This tutorial follows a nanobody as its side chains are changed against one protein surface. The target is an aldolase from Hyphomicrobiales, and the sequence shown may be one domain of it. Aldolases are enzymes that make or break carbon-carbon bonds.

Target sequence: MSTFDKREDTFEKTFVHEEELQFRAEARRNKLLGLWAAEKLGKSPEQARIYANDLVAAETAANASQIVLERVIKDFQAAGVDQSEHQVRRMMDELLATATAEIKAGK

The binder is a nanobody, a single antibody domain that usually grips its target with three loops, CDR1, CDR2 and CDR3. Its residues are numbered sequentially along the chain, not by an antibody scheme.

Starting nanobody: QVQLQESGGGLVQAGGSLRLSCAVSGSGITVIGMGWYRQAPGKQREFVASISRSGTTTYRDSVKGRFTISRDNAKNTVYLQMNSLKPEDTAVYYCNALVALLSPGGPLGLYWGQGTQVTVSS

In silico complex, binder last:
């Protein structure tokens, strides 16, 4: 079998692995964001877990990041939490970077 | 082993109704979220509806008011009640589920069913 065939197999495995990593990182980012937002909303530990899992569940829908952002903004506005849309977007970006690093580290 | 089994598809006249079901099976699982997608011949798969464990729903605009997603957490089953069906709703409907293994904080996976055909005749 040629070297070219081995490269194609390696590319497919790498691509599947990176797609899986992206999904896991986004789901973890949503979990972390939910816990952060729940703290700002003053939720109990049990309520925070439920809130965060609702944000993780957005990964079953198209445009999950937008759904999560809009949910957090709506909840903050309703509760009078002093966090702007830009601040929430920034936190989402930072948490995605954190989640990606954790996934790549095998956590 | 996580498995998803859709049912309830079939042939129906325009204006009619169908109820799709999708059961998630597996040992030691927590189903975080569930959803429905559809794919018509020659088209990309498109989102239809989703529901979280706590009952938060999201719908594609074109099905709002006609389709209702619901779930039974005890049975790990999601339902899609489709009313006022139109020929453009004709597609293979796929369920998906976001599942945590062993505990709600355990490893996450996104799983897909094999699909059920819905055909709406005029």
């Amino acid at each position: 079998m040629s070297t070219f065939d081995k490269r194609e197999d390696t590319f497919e495995k790498t691509f599947v692995h990176e797609e899986e990593l992206q999904f896991r990182a986004e789901a973890r980012r949503n979990k972390l964001l939910g816990l952060w937002a729940a703290e700002k909303l003053g939720k109990s530990p049990e309520q925070a877990r439920i809130y965060a899992n609702d944000l993780v569940a957005a990964e079953t829908a198209a445009n999950a990041s937008q759904i999560v952002l809009e949910r957090v903004i709506k909840d903050f506005q309703a509760a009078g939490v002093d966090q702007s849309e830009h601040q929430v977007r920034r936190m989402m970006d930072e948490l995605l970077a954190t989640a990606t690093a954790e996934i790549k580290a095998g956590k | 082993q996580v498995q998803l089994q859709e049912s309830g598809g079939g042939l129906v006249q325009a204006g009619g109704s169908l109820r799709l079901s999708c059961a998630v099976s597996g040992s030691g699982i927590t189903v975080i979220g569930m959803g429905w997608y559809r794919q018509a011949p020659g088209k990309q798969r498109e989102f239809v509806a989703s529901i979280s464990r706590s009952g938060t729903t999201t719908y594609r605009d074109s099905v709002k008011g006609r389709f209702t997603i619901s779930r039974d957490n005890a049975k790990n089953t999601v339902y899609l009640q489709m009313n006022s069906l139109k020929p453009e709703d004709t597609a293979v409907y796929y369920c998906n589920a976001l599942v945590a293994l062993l505990s709600p904080g355990g490893p996450l996976g996104l799983y897909w069913g094999q699909g059920t055909q819905v055909t709406v005749s005029s």

The site is mostly helical. It offers greasy or small residues (target F23, A27, V56, A57, I67), basic ones (R24, R28, K31, R71) and acidic ones (D54, E59), with T60 at a helix end and A61 and A62 in the loop after it. In the starting model, binder S52 and S54 in CDR2 hydrogen-bond to target D54, binder Y37 in the framework reaches the backbone of T60 and A62, and binder L98 and L110 in CDR3 cover F23.

Structures and effects alike are computed by a prediction model, not measured, and may not reflect real binding. Each mutant is built on the best design so far and compared with it.

The first mutant carries L98V, in CDR3. The old leucine packs against target F23 and V56. The calculation strongly favors this mutation, and V98 becomes part of the best design so far. The pose shifts: V98 now packs against F23, E59 and T60, and binder L108 gains contact with A27. The smaller side chain probably allows a closer fit here.

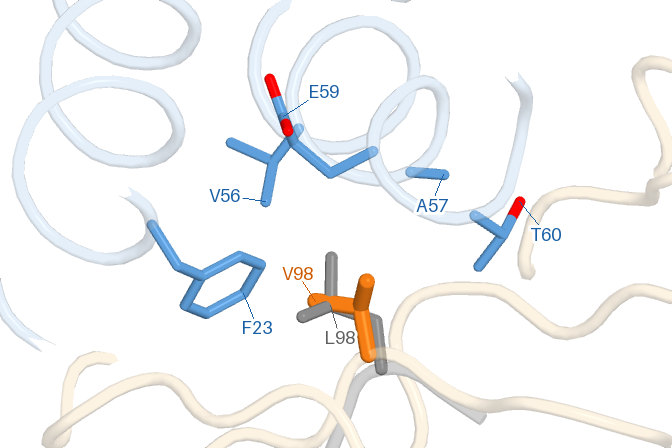
Close-up of L98V, with the old side chain in gray, the new one in orange and target residues F23, V56, A57, E59 and T60 in blue. Each close-up shows one of several predicted models, with close polar atoms joined by dashes; a bond that most other predictions lack is treated as absent in the text.

Another mutant combines four mutations: G33A in CDR1, and V98L, A100L and L108I in CDR3. Binder G33 lies lightly against target A57 and T60, V98 packs on F23, E59 and T60, A100 has no lasting contact, and L108 packs on F23, A27 and V56. Predicted affinity falls sharply, and the best design so far stands. The model no longer places the binder with confidence, so there are no new contacts to interpret. V98L undoes the favored mutation, which may contribute, but the four cannot be separated.

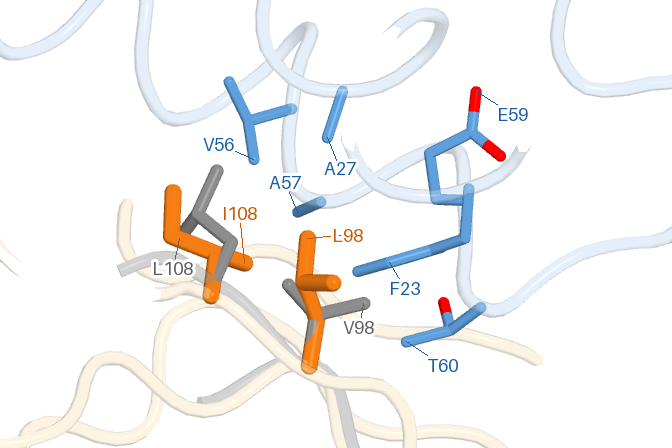
Close-up of V98L and L108I, laid onto the earlier design's pose, with target residues F23, A27, V56, A57, E59 and T60.

S54K changes a CDR2 serine whose side chain hydrogen-bonds to target D54. Lysine would bring a positive charge toward that acid. The mutation is predicted to be severely damaging and is not kept. The binding pose becomes uncertain. Attraction between opposite charges would suggest a gain, so the contacts do not explain this result; lysine's extra length may be the problem.

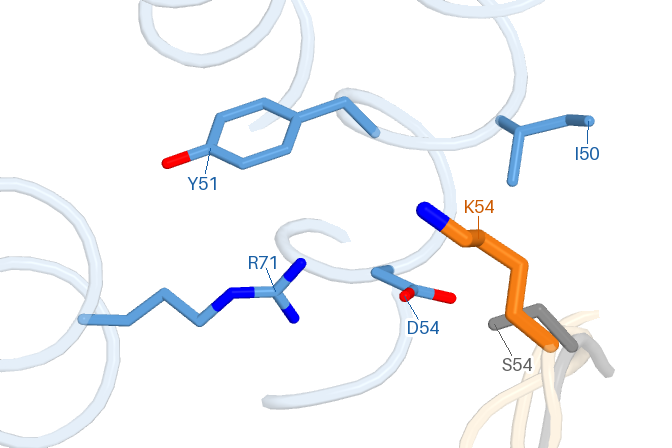
Close-up of S54K, laid onto the earlier design's pose, with target residues I50, Y51, D54 and R71.

S50D also lies in CDR2, where the old serine only grazes target T60 and A61. The calculation strongly disfavors the mutation, so S50 stays. Again the model loses confidence in the pose. A likely reason is that aspartate places a negative charge beside small, uncharged residues that offer it no partner.

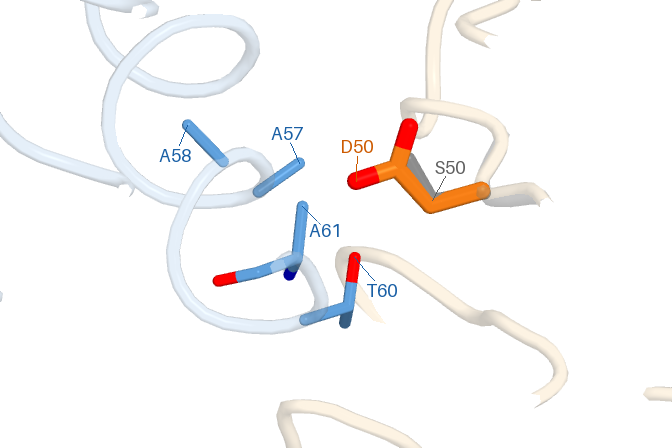
Close-up of S50D, laid onto the earlier design's pose, with target residues A57, A58, T60 and A61.

The following mutant joins G33S in CDR1, S54I in CDR2, and N96K and A97R in CDR3. Binder G33 sits lightly against A57 and T60, S54 hydrogen-bonds to D54, the N96 side chain hydrogen-bonds to the backbone of T60 and packs on it, and A97 lightly meets T60. Predicted affinity drops by a large margin, and none of the four is carried forward. No reliable pose remains. Isoleucine cannot keep the serine's hydrogen bond, which may matter, but the blame cannot be divided among the mutations.

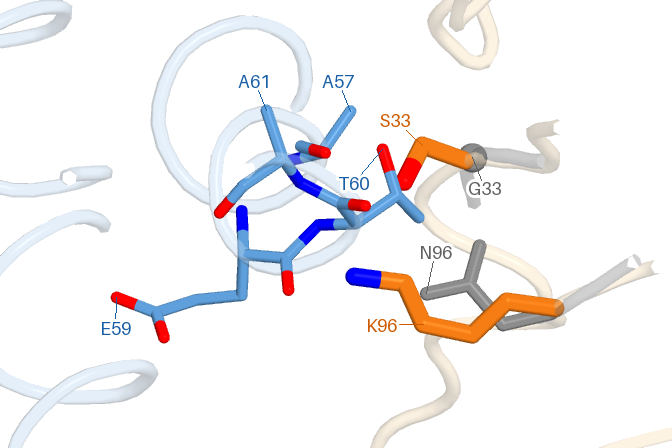
Close-up of N96K and G33S, laid onto the earlier design's pose, with target residues A57, E59, T60 and A61.

L108F swaps one greasy CDR3 side chain for a larger, aromatic one. The leucine packs on target F23, A27 and V56. Predicted affinity rises clearly, and F108 joins V98 in the best design so far. The phenylalanine packs on A27, K31 and V56, giving up F23, while the backbone of binder G105 gains a hydrogen bond to K31. The ring's larger surface probably helps it cover this stretch of helix.

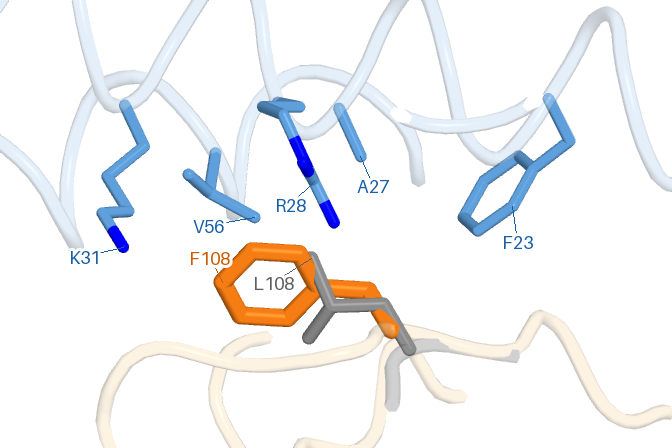
Close-up of L108F, with target residues F23, A27, R28, K31 and V56.

A100E puts an acid into CDR3 at a position where alanine has no lasting contact with the target. The mutation is predicted to be tolerated, with no real change, and it is not adopted. Binder E100 comes only lightly near target K31, and the backbone hydrogen bond from G105 to K31 disappears. Glutamate's charge suits lysine, but the weak new contact and the lost bond may roughly cancel.

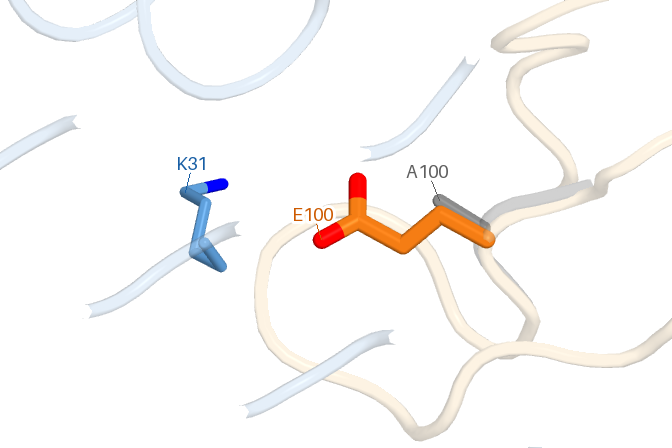
Close-up of A100E, with target residue K31.

One mutant brings together I32V in CDR1 and V98L, G105D and G109D in CDR3. Binder I32 packs on N53, V56 and A57, V98 on F23, E59 and T60, the G105 backbone hydrogen-bonds to K31, and G109 lies near F23. Predicted affinity barely moves, and the best design so far is unchanged. V32 keeps all three contacts of I32, while L98 packs on F23 and V56. The new aspartates form salt bridges, D105 with K31 and D109 with R24. Binder F47, P107 and L110 gain packing on A62, R24 and T60 respectively, but N96 loses its packing on T60. The added charge pairs may offset a cost elsewhere, though the combination cannot show which mutation does what.

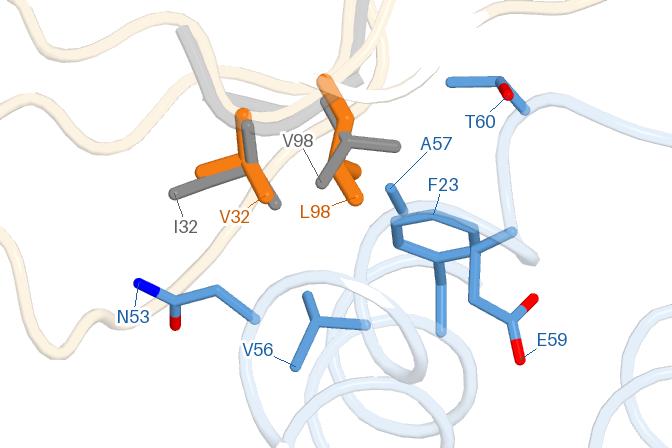
Close-up of V98L and I32V, with target residues F23, N53, V56, A57, E59 and T60.

P104G replaces a CDR3 proline that sits lightly near target N53. The calculation is neutral, and P104 remains. Glycine makes no lasting contact; binder P107 now packs on R24, but the G105 backbone loses its hydrogen bond to K31. With so little contact at stake, a small effect is unsurprising.

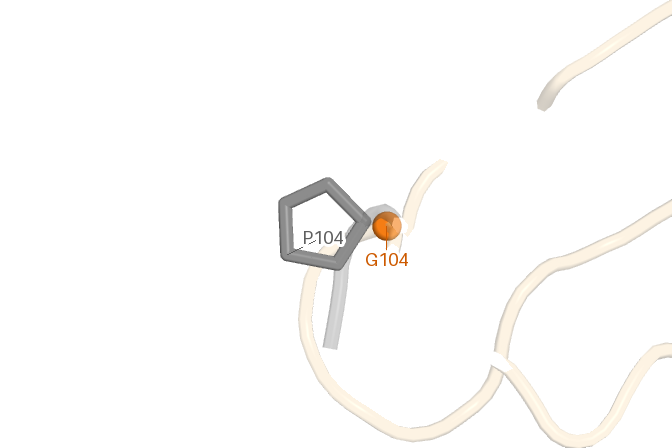
Close-up of P104G, with no target residue close enough to be drawn.

S52Q and S54K in CDR2 are now tried with V98A and G109Y in CDR3. Both serines hydrogen-bond to target D54, V98 packs on F23, E59 and T60, and G109 lies near F23. The combination is heavily disfavored by the calculation and is set aside, with no dependable pose. S54K was just as harmful alone, so it may be enough to explain the fall; the other three remain unjudged.

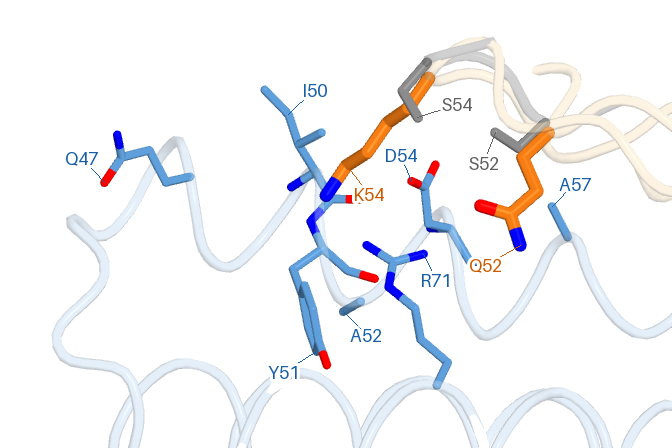
Close-up of S54K and S52Q, laid onto the earlier design's pose, with target residues Q47, I50, Y51, A52, D54, A57 and R71.

L110W enlarges a CDR3 leucine that packs on target F23. The mutation is predicted to be very damaging, so the leucine stays. Here the pose is still readable: W110 continues to pack on F23 and binder S50 gains packing on T60, but N96 loses both its hydrogen bond to the T60 backbone and its packing there. The bulky tryptophan probably disturbs its surroundings.

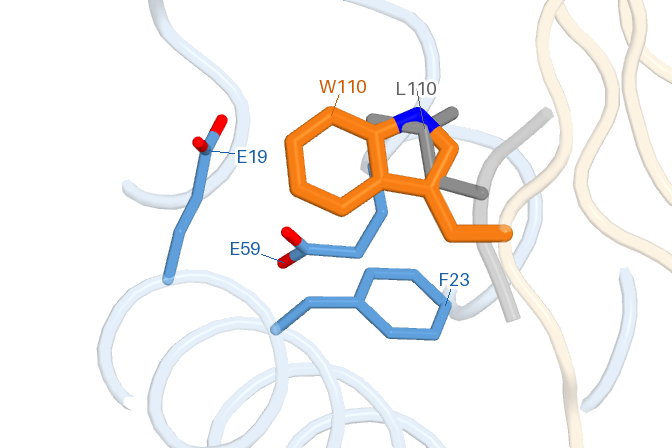
Close-up of L110W, with target residues E19, F23 and E59.

L110E tests the same position, and the same contact with F23, with a charged side chain. Predicted affinity decreases greatly, and L110 is retained. The pose is no longer confident. Glutamate is a poor replacement for a greasy side chain against an aromatic ring, which likely explains the loss.

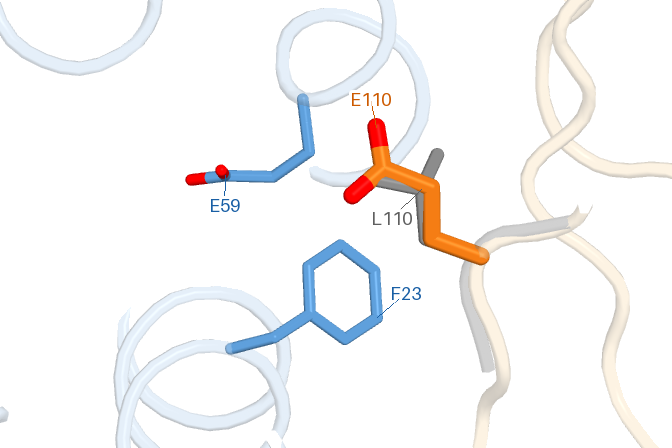
Close-up of L110E, laid onto the earlier design's pose, with target residues F23 and E59.

R53S removes a positive charge from CDR2, at a position with no lasting target contact. The effect is predicted to be negligible, and R53 stays. The serine makes no lasting contact either, which fits the flat result.

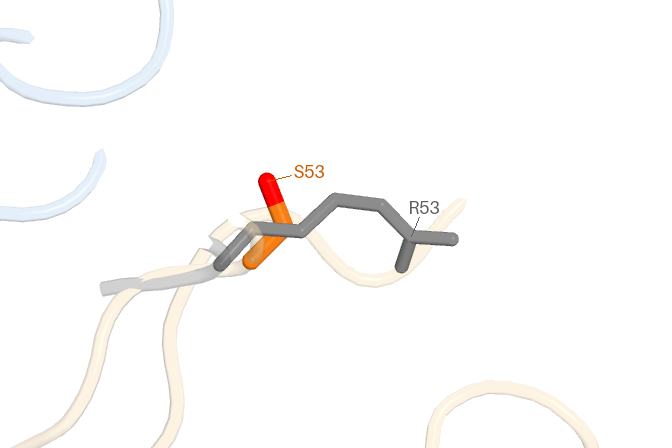
Close-up of R53S, with no target residue close enough to be drawn.

Another combination contains I32L in CDR1, T58H in CDR2, and A100E and P107G in CDR3. Binder I32 packs on N53, V56 and A57, T58 lightly meets I67, and neither A100 nor P107 has lasting contact. Predicted affinity increases clearly, and all four mutations enter the best design so far. L32 keeps N53 and V56 but not A57, H58 packs on I67, E100 comes lightly near K31, and G107 remains without contact. Binder V98 adds V56 and F108 adds R28, while the G105 backbone bond to K31 is lost. Histidine's larger side chain may help at I67, but the gain belongs to the group.

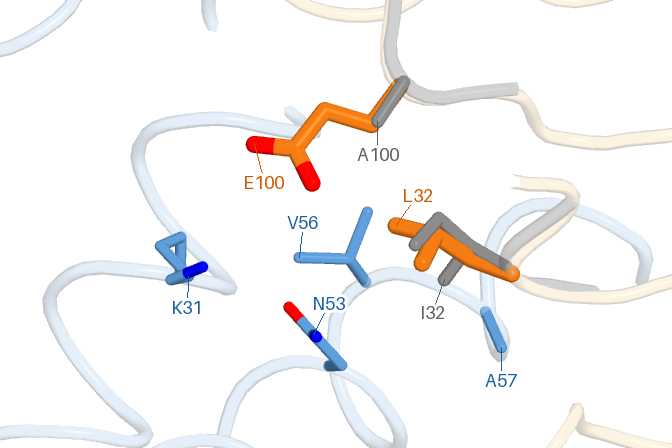
Close-up of I32L and A100E, with target residues K31, N53, V56 and A57.

L110I returns to the CDR3 leucine on target F23, this time with a side chain of similar size and greasiness. The mutation is predicted to be tolerated, without a meaningful change, and L110 is kept. I110 still packs on F23, as its similar chemistry would suggest.

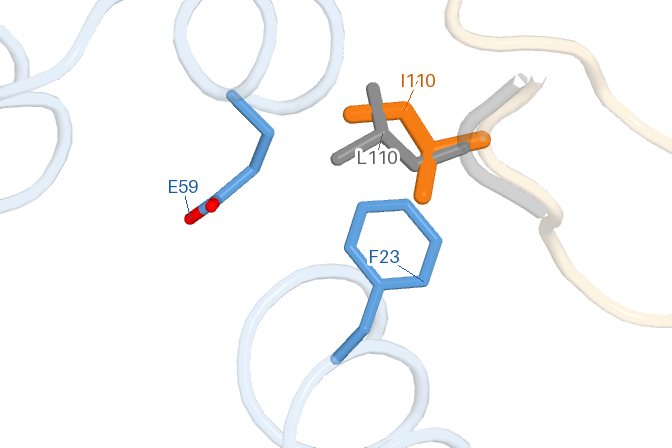
Close-up of L110I, with target residues F23 and E59.

G106Q gives a side chain to a CDR3 glycine that has no lasting contact. Predicted affinity holds steady, and the glycine stays. Q106 only grazes target R24, probably too slight a contact to matter.

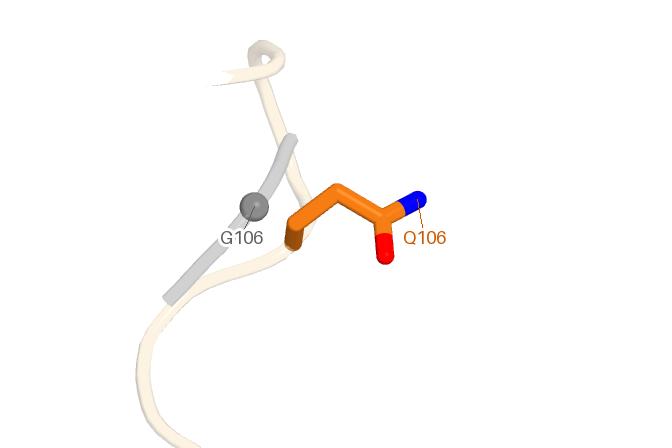
Close-up of G106Q, with no target residue close enough to be drawn.

G33S and G35S in CDR1 are combined with F108W and G109P in CDR3. Binder G33 lies lightly against A57 and T60, G35 against T60, and G109 near F23, while F108 packs on F23, A27, R28, K31 and V56. The calculation strongly disfavors the mutant, and nothing is carried forward. Its pose is unreliable. Three glycines gain bulk and the main aromatic contact changes, so crowding is plausible, but no single mutation can be blamed.

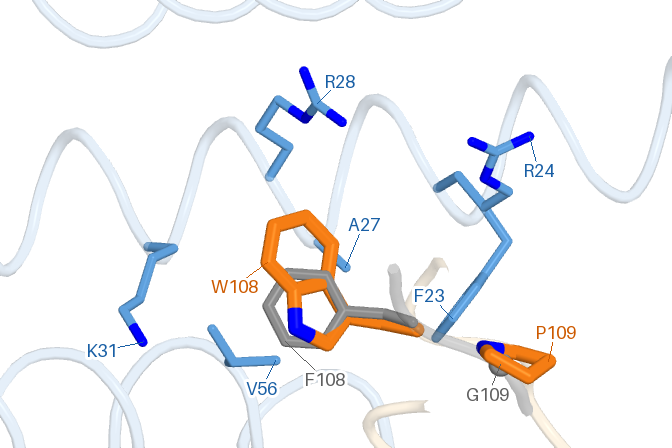
Close-up of F108W and G109P, laid onto the earlier design's pose, with target residues F23, R24, A27, R28 and K31, and V56.

The overall best design therefore carries I32L, T58H, L98V, A100E, P107G and L108F relative to the start, and its predicted affinity is far higher.

Final nanobody: QVQLQESGGGLVQAGGSLRLSCAVSGSGITVLGMGWYRQAPGKQREFVASISRSGTTHYRDSVKGRFTISRDNAKNTVYLQMNSLKPEDTAVYYCNAVVELLSPGGGFGLYWGQGTQVTVSS

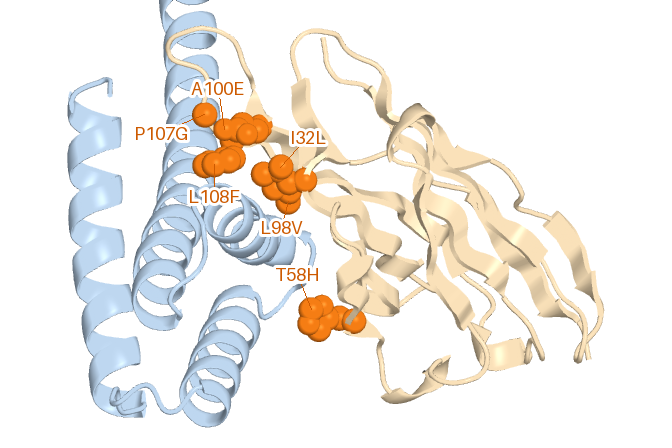
The whole final complex, with the target in pale blue, the binder in pale orange and the side chains that differ from the start as orange spheres.

What does this target want from a binder? The predictions favor a greasy CDR3 surface over target F23, A27 and V56. At position 108, phenylalanine beats leucine; isoleucine and tryptophan appear only in failed combinations. At 110, leucine or isoleucine works, while tryptophan and glutamate are to be avoided. At 98, valine beats leucine when tested alone, though leucine is tolerated in one combination.

Around target D54, small hydroxyl side chains are the safe choice: binder S52, S54 and T56 all hydrogen-bond to it in the final model. Lysine at 54 is best avoided, as is aspartate at 50. Near T60, the side chains of N96 and Y37 reach the backbone and are worth preserving. Position 32 accepts valine or leucine within combinations, and histidine at 58 is promising beside I67 but untested alone.

Acids near target K31 and R24 can form new contacts, yet no gain can be credited to them. The G105 backbone bond to K31 seems dispensable, since it is lost without harm more than once. Positions 53, 104 and 106 tolerate the single changes tried, so they offer freedom rather than predicted affinity. Added bulk at G33 appears only in failed combinations, which makes it a risk, not a proven fault.